# Mutating a nanobody against a globin

The target is a globin, or possibly one domain of it: MEREEAVMLLKCHAFSYDDLSHPKMENGFIGSLRPFRGQLIEENFHELMEILRVLAPELARPSLDREVMACLWGITHMARAWAVEPEGMLRSNNLISDEQVALMEQWLNLLSYAIMVLIEGGGEQEAFWEYHQYVQEEKG

The starting binder is a 116-residue nanobody: QLQLVESGGGLVQAGGSMRLSCAASGSLRDSRDGWHRQAPGKQRELVAAIKDDKTEYDDSVKGRFTISRDNTKNTVYLQMNSLKVEDTAVYYCARYYLKNLGGDYWGQGTQVTVSS

Predicted complex (target, then binder):
Amino acid sequence: MEREEAVMLLKCHAFSYDDLSHPKMENGFIGSLRPFRGQLIEENFHELMEILRVLAPELARPSLDREVMACLWGITHMARAWAVEPEGMLRSNNLISDEQVALMEQWLNLLSYAIMVLIEGGGEQEAFWEYHQYVQEEKG
Amino acid sequence: QLQLVESGGGLVQAGGSMRLSCAASGSLRDSRDGWHRQAPGKQRELVAAIKDDKTEYDDSVKGRFTISRDNTKNTVYLQMNSLKVEDTAVYYCARYYLKNLGGDYWGQGTQVTVSS
Repeated sequence: MEREEAVMLLKCHAFSYDDLSHPKMENGFIGSLRPFRGQLIEENFHELMEILRVLAPELARPSLDREVMACLWGITHMARAWAVEPEGMLRSNNLISDEQVALMEQWLNLLSYAIMVLIEGGGEQEAFWEYHQYVQEEKG
Repeated sequence: QLQLVESGGGLVQAGGSMRLSCAASGSLRDSRDGWHRQAPGKQRELVAAIKDDKTEYDDSVKGRFTISRDNTKNTVYLQMNSLKVEDTAVYYCARYYLKNLGGDYWGQGTQVTVSS
């Protein structure tokens, strides 16, 4: 995956890409939550982690792309606000189960930790260590 | 400001038909509308959604239910045919503005009861 494609997909997952007809807008990480169709799309989470790996070198640099950071912030903030917080629209409207809330929170913790470590200059091994454990546990 | 008002619910015998209406205020631009239902003791679930001329349906209602939108009346419909007892629920309409990540908008719900 090249950087240009990764940034385009990141915008789609953040529901901020300028072509509303792109399928990843409605079926991406944020777009699939409104309307929520009763299922969390785990492939979207894994794609986000791969996008983050592609962008990892630039996240370690002193100068950061404002748009990339806005997308990463928007994804983590809005998904938590809608699907994890007790007053979020998926919870207050009884659209999401407690098991799904726990899974979404786990995904957001893995994503936000990786972002934090990369921006701090801690490197990819540390940033993705817990995600790799998560993937191994799903195989086990 | 945005108001969604459902109507058309009630009691119907199994095998019958019913049409729900959702009168909306506010803009149709870049919006997706949906019907959801919630049976006693269950989570609210998406039944059907419409954006422009594209529709989607839950597998349990495909071929029996039809969602449509009349843009001139700003009204969304759910035509329900071949109704089953398991379709009994409170039905809610909702509107989502696709380019604005503000909150979703919901009606108050209308009861549909299907008797055997």

The target site spans helices and loops. It includes nonpolar Phe15, Leu20, Pro35, Met78, Trp82 and Met89, charged Glu26, Arg34 and Arg37, and the stretch from Asn93 to Ser97.

All structures and binding outcomes here are computed predictions, not measurements. Numbering runs sequentially along each chain rather than following an antibody scheme. Each candidate is made from the best binder so far, called the template.

## 1. Tyr97Asn, Leu98Lys

In the binder's CDR3, the Tyr97 backbone hydrogen-bonds to target Arg34, and Leu98 rests against target Phe15 and Leu20. The predicted call for this pair is no real difference, so the template stays.

Asn97 keeps the bond, Lys98 only grazes Phe15, and binder Arg32 loses target Glu26 and Pro35. These lost contacts seem dispensable here.

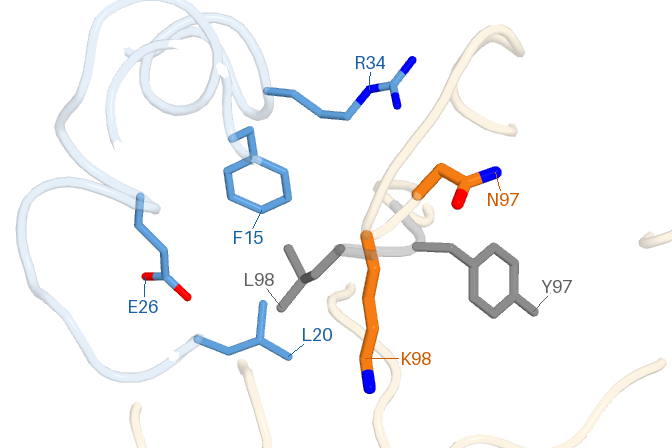
Leu98Lys and Tyr97Asn, with old side chains gray, new ones orange, and target Phe15, Leu20, Glu26 and Arg34 blue. Each close-up shows one of several predicted models, with close polar atoms joined by dashes; only those that persist from model to model count as bonds in the text.

## 2. Tyr97Lys

Tyr97, with its backbone bond to target Arg34, now changes alone. Versus the template, Tyr97Lys is predicted to bind about equally well and is not kept.

The bond survives, as a main-chain contact can, although binder Asn100 loses its own bond to Arg34.

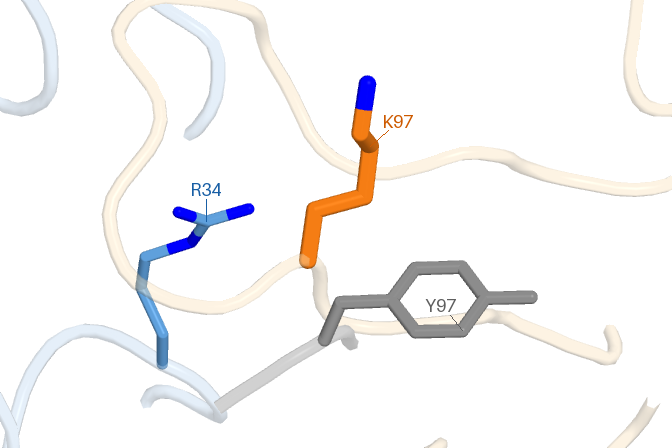
Tyr97Lys beside target Arg34.

## 3. Arg32Asn, Glu56Asp, Gly102Asp, Asp104Asn

Binder Arg32 forms a salt bridge with target Glu26 and contacts Arg34 and Pro35. Binder Glu56 pairs with target Arg37, Gly102 bonds to target Arg34, and Asp104 touches target Met89. Under these mutations, predicted binding is far worse.

No reliable bound structure emerges. Disturbed salt bridges may contribute, but no single mutation can be blamed.

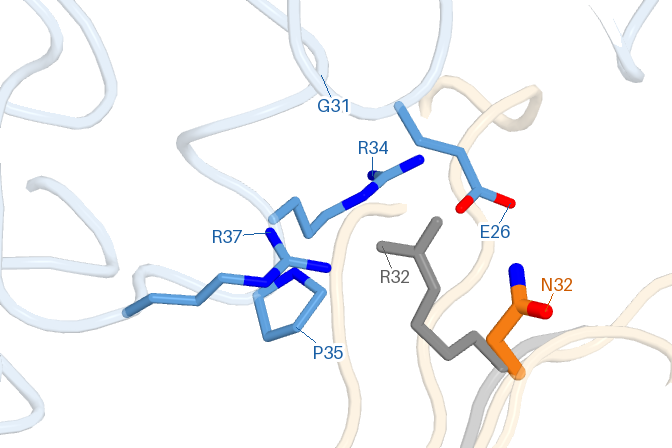
Arg32Asn laid onto the template's pose, near target Glu26, Arg34, Pro35 and Arg37.

## 4. Lys51Arg, Tyr96Phe

Lys51 in CDR2 pairs with target Glu26, while Tyr96 in CDR3 lies against target Arg34 and Pro35. The modelled interface is likely better than the template's, and both mutations carry forward.

Arg51 keeps the salt bridge, and Phe96 adds target Met89 to its contacts. Binder Asn100 and Gly103 gain hydrogen bonds to target Ala14 and Arg34, respectively. Dropping the hydroxyl may suit the ring's nonpolar neighbors, though neither mutation is tested alone.

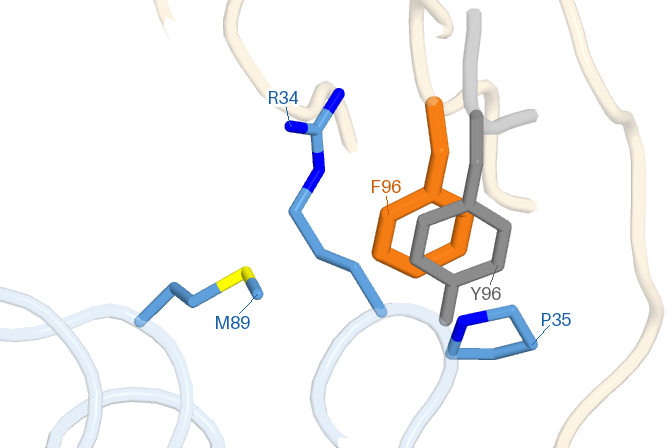
Tyr96Phe with target Arg34, Pro35 and Met89.

## 5. Tyr97Ala

Tyr97 still meets target Arg34 through its backbone. Against the template, the Tyr97Ala variant wins on predicted affinity and takes its place.

Ala97 makes the same bond, so contacts do not explain the gain. Since lysine brought no benefit earlier, the loop may prefer something compact.

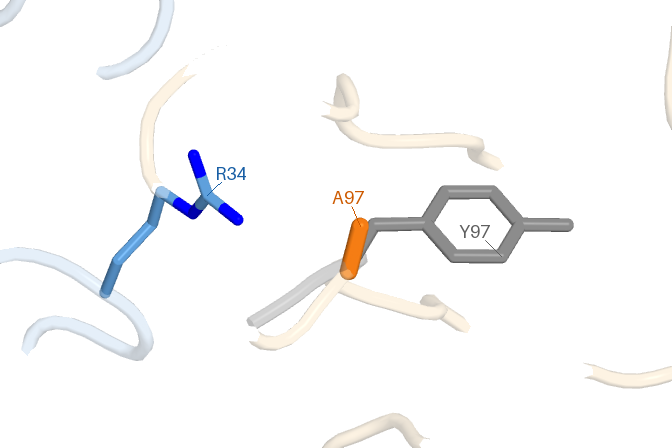
Tyr97Ala beside target Arg34.

## 6. Arg32Glu, Lys99Arg, Asn100Asp, Gly103Ala

Arg32 in CDR1 now touches target Phe15 and Pro35 and bonds to the Arg34 backbone, close to that residue's positive charge. Binder Lys99 bonds to Arg34 and Gly103 skims it, while Asn100 contacts target Ala14, Phe15 and Met78. With these mutations installed, the candidate is expected to be a superior binder and becomes the template.

Glu32 keeps Pro35, the Ala103 backbone bonds to Arg34, and binder Leu101 gains target Trp82. Arg99 and Asp100 merely brush target Leu20 and Arg34, respectively. Relief of charge repulsion at position 32 may be part of the gain.

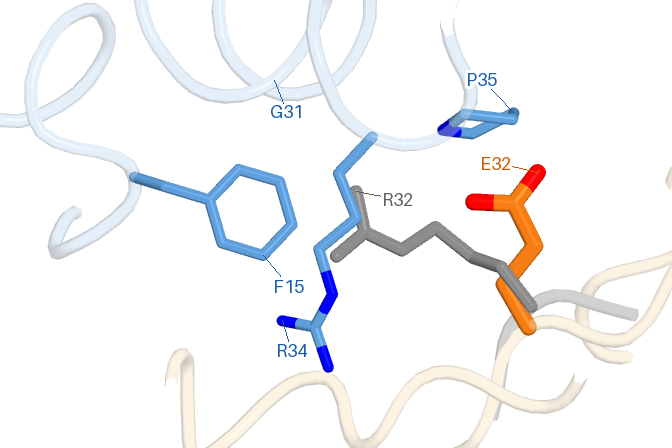
Arg32Glu with target Phe15, Arg34 and Pro35.

## 7. Phe96Ser, Ala97Val, Asp100Asn, Leu101Ile

Phe96 covers target Arg34 and Pro35, Ala97 bonds to Arg34, and Asp100 grazes it. Leu101 sits against target Met78 and Trp82. The predicted call is far worse.

Ser96 loses Pro35, and binder Ala103 loses its bond. Val97 and Asn100 both bond to Arg34, and Ile101 adds target Ile30. Loss of the ring at 96 is a plausible but unisolated cause.

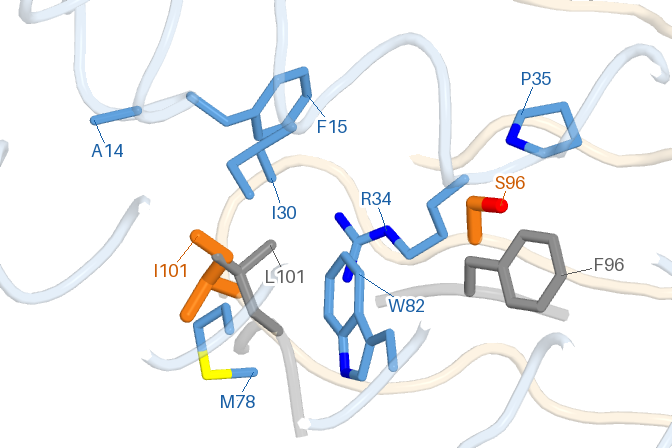
Leu101Ile and Phe96Ser with target Ile30, Arg34, Pro35, Met78 and Trp82.

## 8. Phe96Glu, Arg99Tyr

Phe96 lies on target Arg34 and Pro35, while Arg99 hardly reaches target Leu20. Versus the template, this candidate is predicted to bind far worse.

Its placement is too uncertain to read contacts from. Burying a carboxylate where the ring sat could be costly, even beside an arginine.

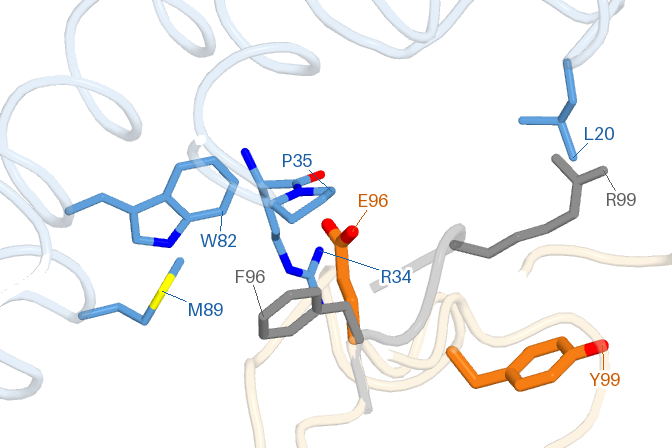
Phe96Glu and Arg99Tyr laid onto the template's pose, near target Leu20, Arg34 and Pro35.

## 9. Phe96Ile, Asp104Glu

Phe96 contacts target Arg34 and Pro35, and Asp104 contacts target Met89. Under this pair, modelled binding is far worse.

Both new residues keep those partners, so the contacts leave the drop unexplained. Branched isoleucine may fit less well than a flat ring, or the longer Glu104 may be responsible.

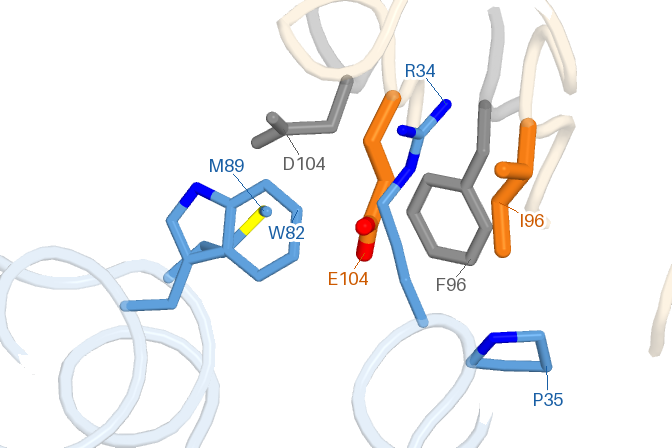
Phe96Ile and Asp104Glu with target Arg34, Pro35 and Met89.

## 10. Glu56Lys, Leu101His

Glu56 pairs with target Arg37 while lying near like-charged Glu26, and Leu101 leans on target Met78 and Trp82. The computed interface is likely far worse than the template's.

Lys56 pairs with Glu26, which binder Lys54 loses, and sits near positive Arg37. His101 loses Trp82, and binder Ala103 loses its bond to target Arg34. Either the charge reversal or the more polar residue at 101 could be the cause.

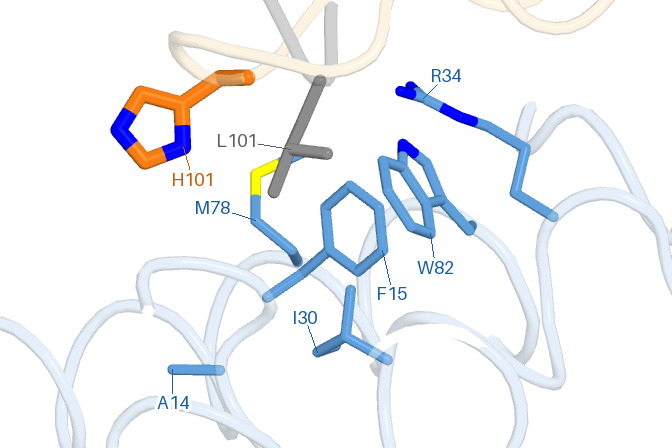
Leu101His with target Arg34, Met78 and Trp82.

## 11. Leu98Phe

Leu98 touches target Phe15. Against the template, the Leu98Phe variant loses on predicted affinity.

Phe98 reaches both Phe15 and target Leu20, so extra contact is no guarantee of improvement. The rigid ring may fit awkwardly, though the contacts do not show this.

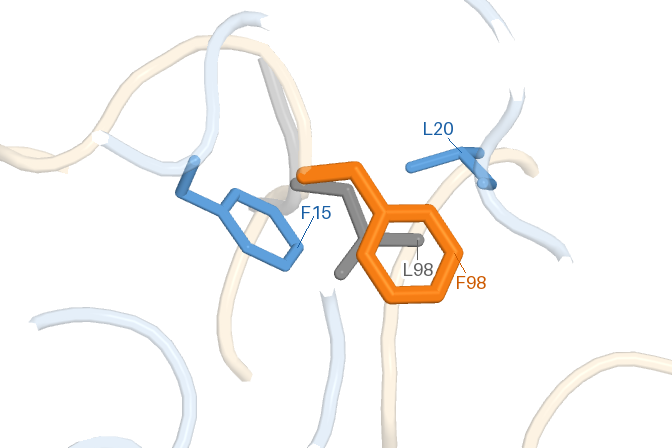
Leu98Phe with target Phe15 and Leu20.

## 12. Ala97Pro

The Ala97 backbone bonds to target Arg34. With Ala97Pro installed, the binder is expected to be roughly equivalent, so alanine stays.

The bond persists. Proline has no backbone NH, which suggests the carbonyl makes this contact.

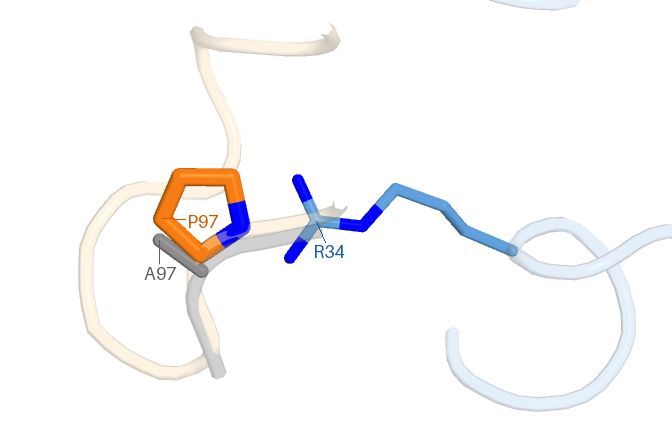
Ala97Pro beside target Arg34.

## 13. Arg99Lys, Leu101Asn

Arg99 skims target Leu20, and Leu101 rests on target Met78 and Trp82. The predicted call is far worse.

Lys99 has no lasting contact, and Asn101 loses Trp82. Binder Phe96 also loses target Pro35, and Ala103 its bond to target Arg34. A polar amide at 101 probably suits the hydrophobic patch poorly and unsettles the loop.

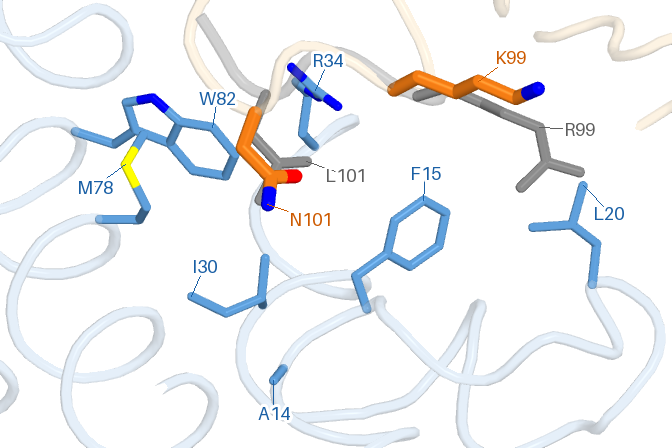
Leu101Asn and Arg99Lys with target Leu20, Arg34, Met78 and Trp82.

## 14. Arg99Lys

Arg99, with its glancing contact to target Leu20, now changes alone. Versus the template, Arg99Lys is predicted to bind about equally well and is not kept.

Lys99 again finds no stable partner, at little apparent cost. That points to Leu101Asn as the damaging mutation in candidate 13.

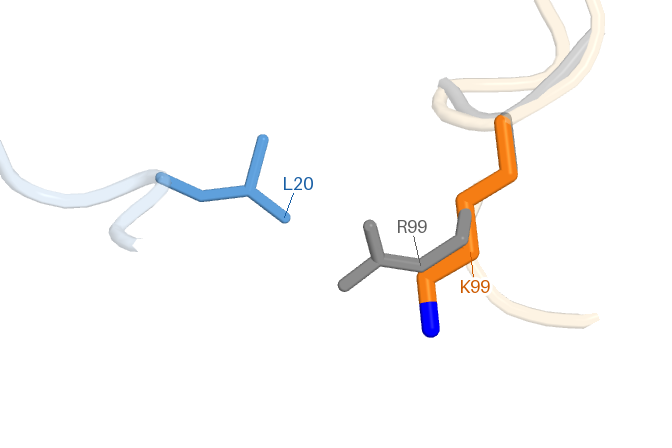
Arg99Lys near target Leu20.

## 15. Glu56Trp, Phe96Asp

Glu56 forms a salt bridge with target Arg37, and Phe96 covers target Arg34 and Pro35. Under these mutations, predicted binding is far worse.

There is no dependable bound structure. An acid at 96 echoes candidate 8, but replacing a salt-bridging residue with bulky tryptophan could also matter.

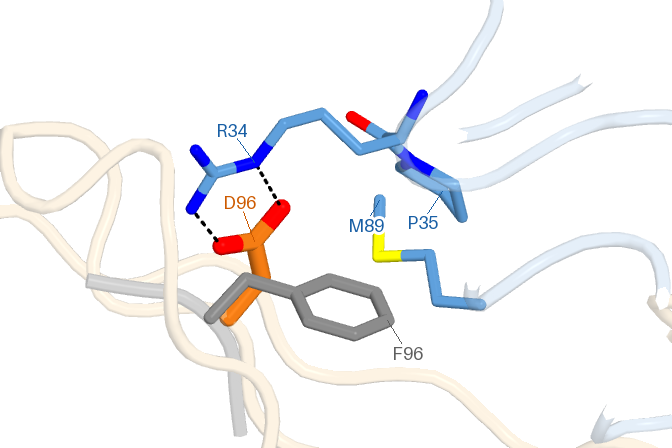
Phe96Asp laid onto the template's pose, near target Arg34, Pro35 and Met89.

## 16. Arg99Phe, Asp100Tyr

Arg99 and Asp100 lightly touch target Leu20 and Arg34, respectively. The modelled interface is likely worse than the template's.

Phe99 settles against Leu20 and Tyr100 only grazes Arg34, while binder Leu98 loses target Phe15. The added bulk may shift the loop.

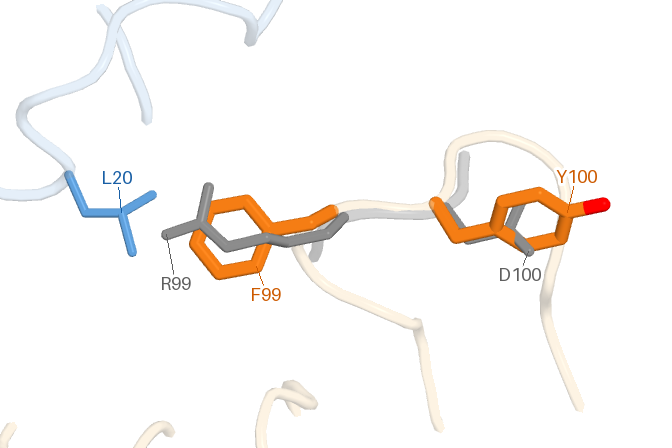
Arg99Phe and Asp100Tyr near target Leu20.

## 17. Glu32Arg

Glu32, which touches target Pro35, reverts to the starting residue. Against the template, the Glu32Arg variant loses on predicted affinity.

Arg32 keeps Pro35 and pairs with target Glu26, but lies near target Arg37, and binder Lys54 loses its bridge to Glu26. Repulsion and competition may outweigh the new contacts. This supports a role for Arg32Glu in candidate 6.

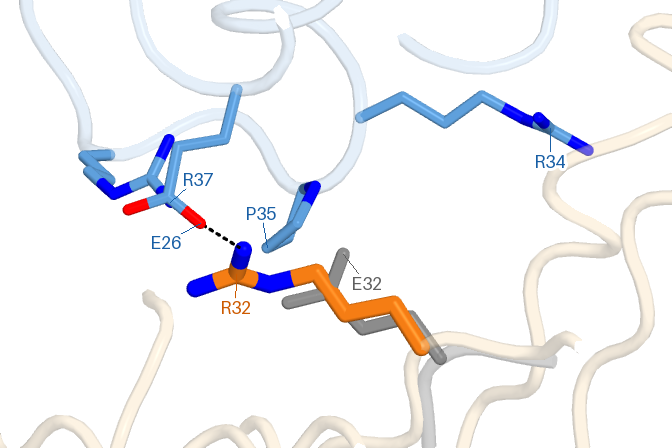
Glu32Arg with target Glu26, Arg34, Pro35 and Arg37.

## What the predictions favor

The best design is candidate 6, predicted to bind far better than the start. It carries Arg32Glu, Lys51Arg, Tyr96Phe, Tyr97Ala, Lys99Arg, Asn100Asp and Gly103Ala.

Its sequence: QLQLVESGGGLVQAGGSMRLSCAASGSLRDSEDGWHRQAPGKQRELVAAIRDDKTEYDDSVKGRFTISRDNTKNTVYLQMNSLKVEDTAVYYCARFALRDLGADYWGQGTQVTVSS

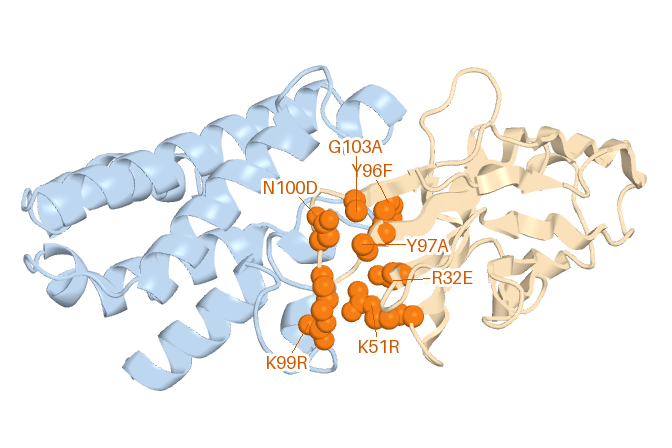
The final complex, with the target pale blue, the binder pale orange and the mutated side chains as orange spheres.

The predictions favor hydrophobic anchors in CDR3: phenylalanine at 96 against target Arg34 and Pro35, and leucine at 101 against target Met78 and Trp82. The evidence for 96 is consistent, but comes only from combined mutations. Alanine or proline suits 97, leucine suits 98, and arginine or lysine serves at 99. The backbones of binder 97 and 103 hold target Arg34.

Outside CDR3, glutamate is favored over arginine at 32, with binder Lys54 paired to target Glu26 and binder Glu56 to target Arg37. Framework Gln43, Arg44 and Trp106 hold the target's Asn93 to Ser97 stretch, and Leu46 touches target Pro35, though none of these is varied.

The predictions argue against giving up the ring at 96, putting polar residues at 101, or adding aromatics across 98 to 100. Replacing Glu56 also looks risky, although it is never changed alone.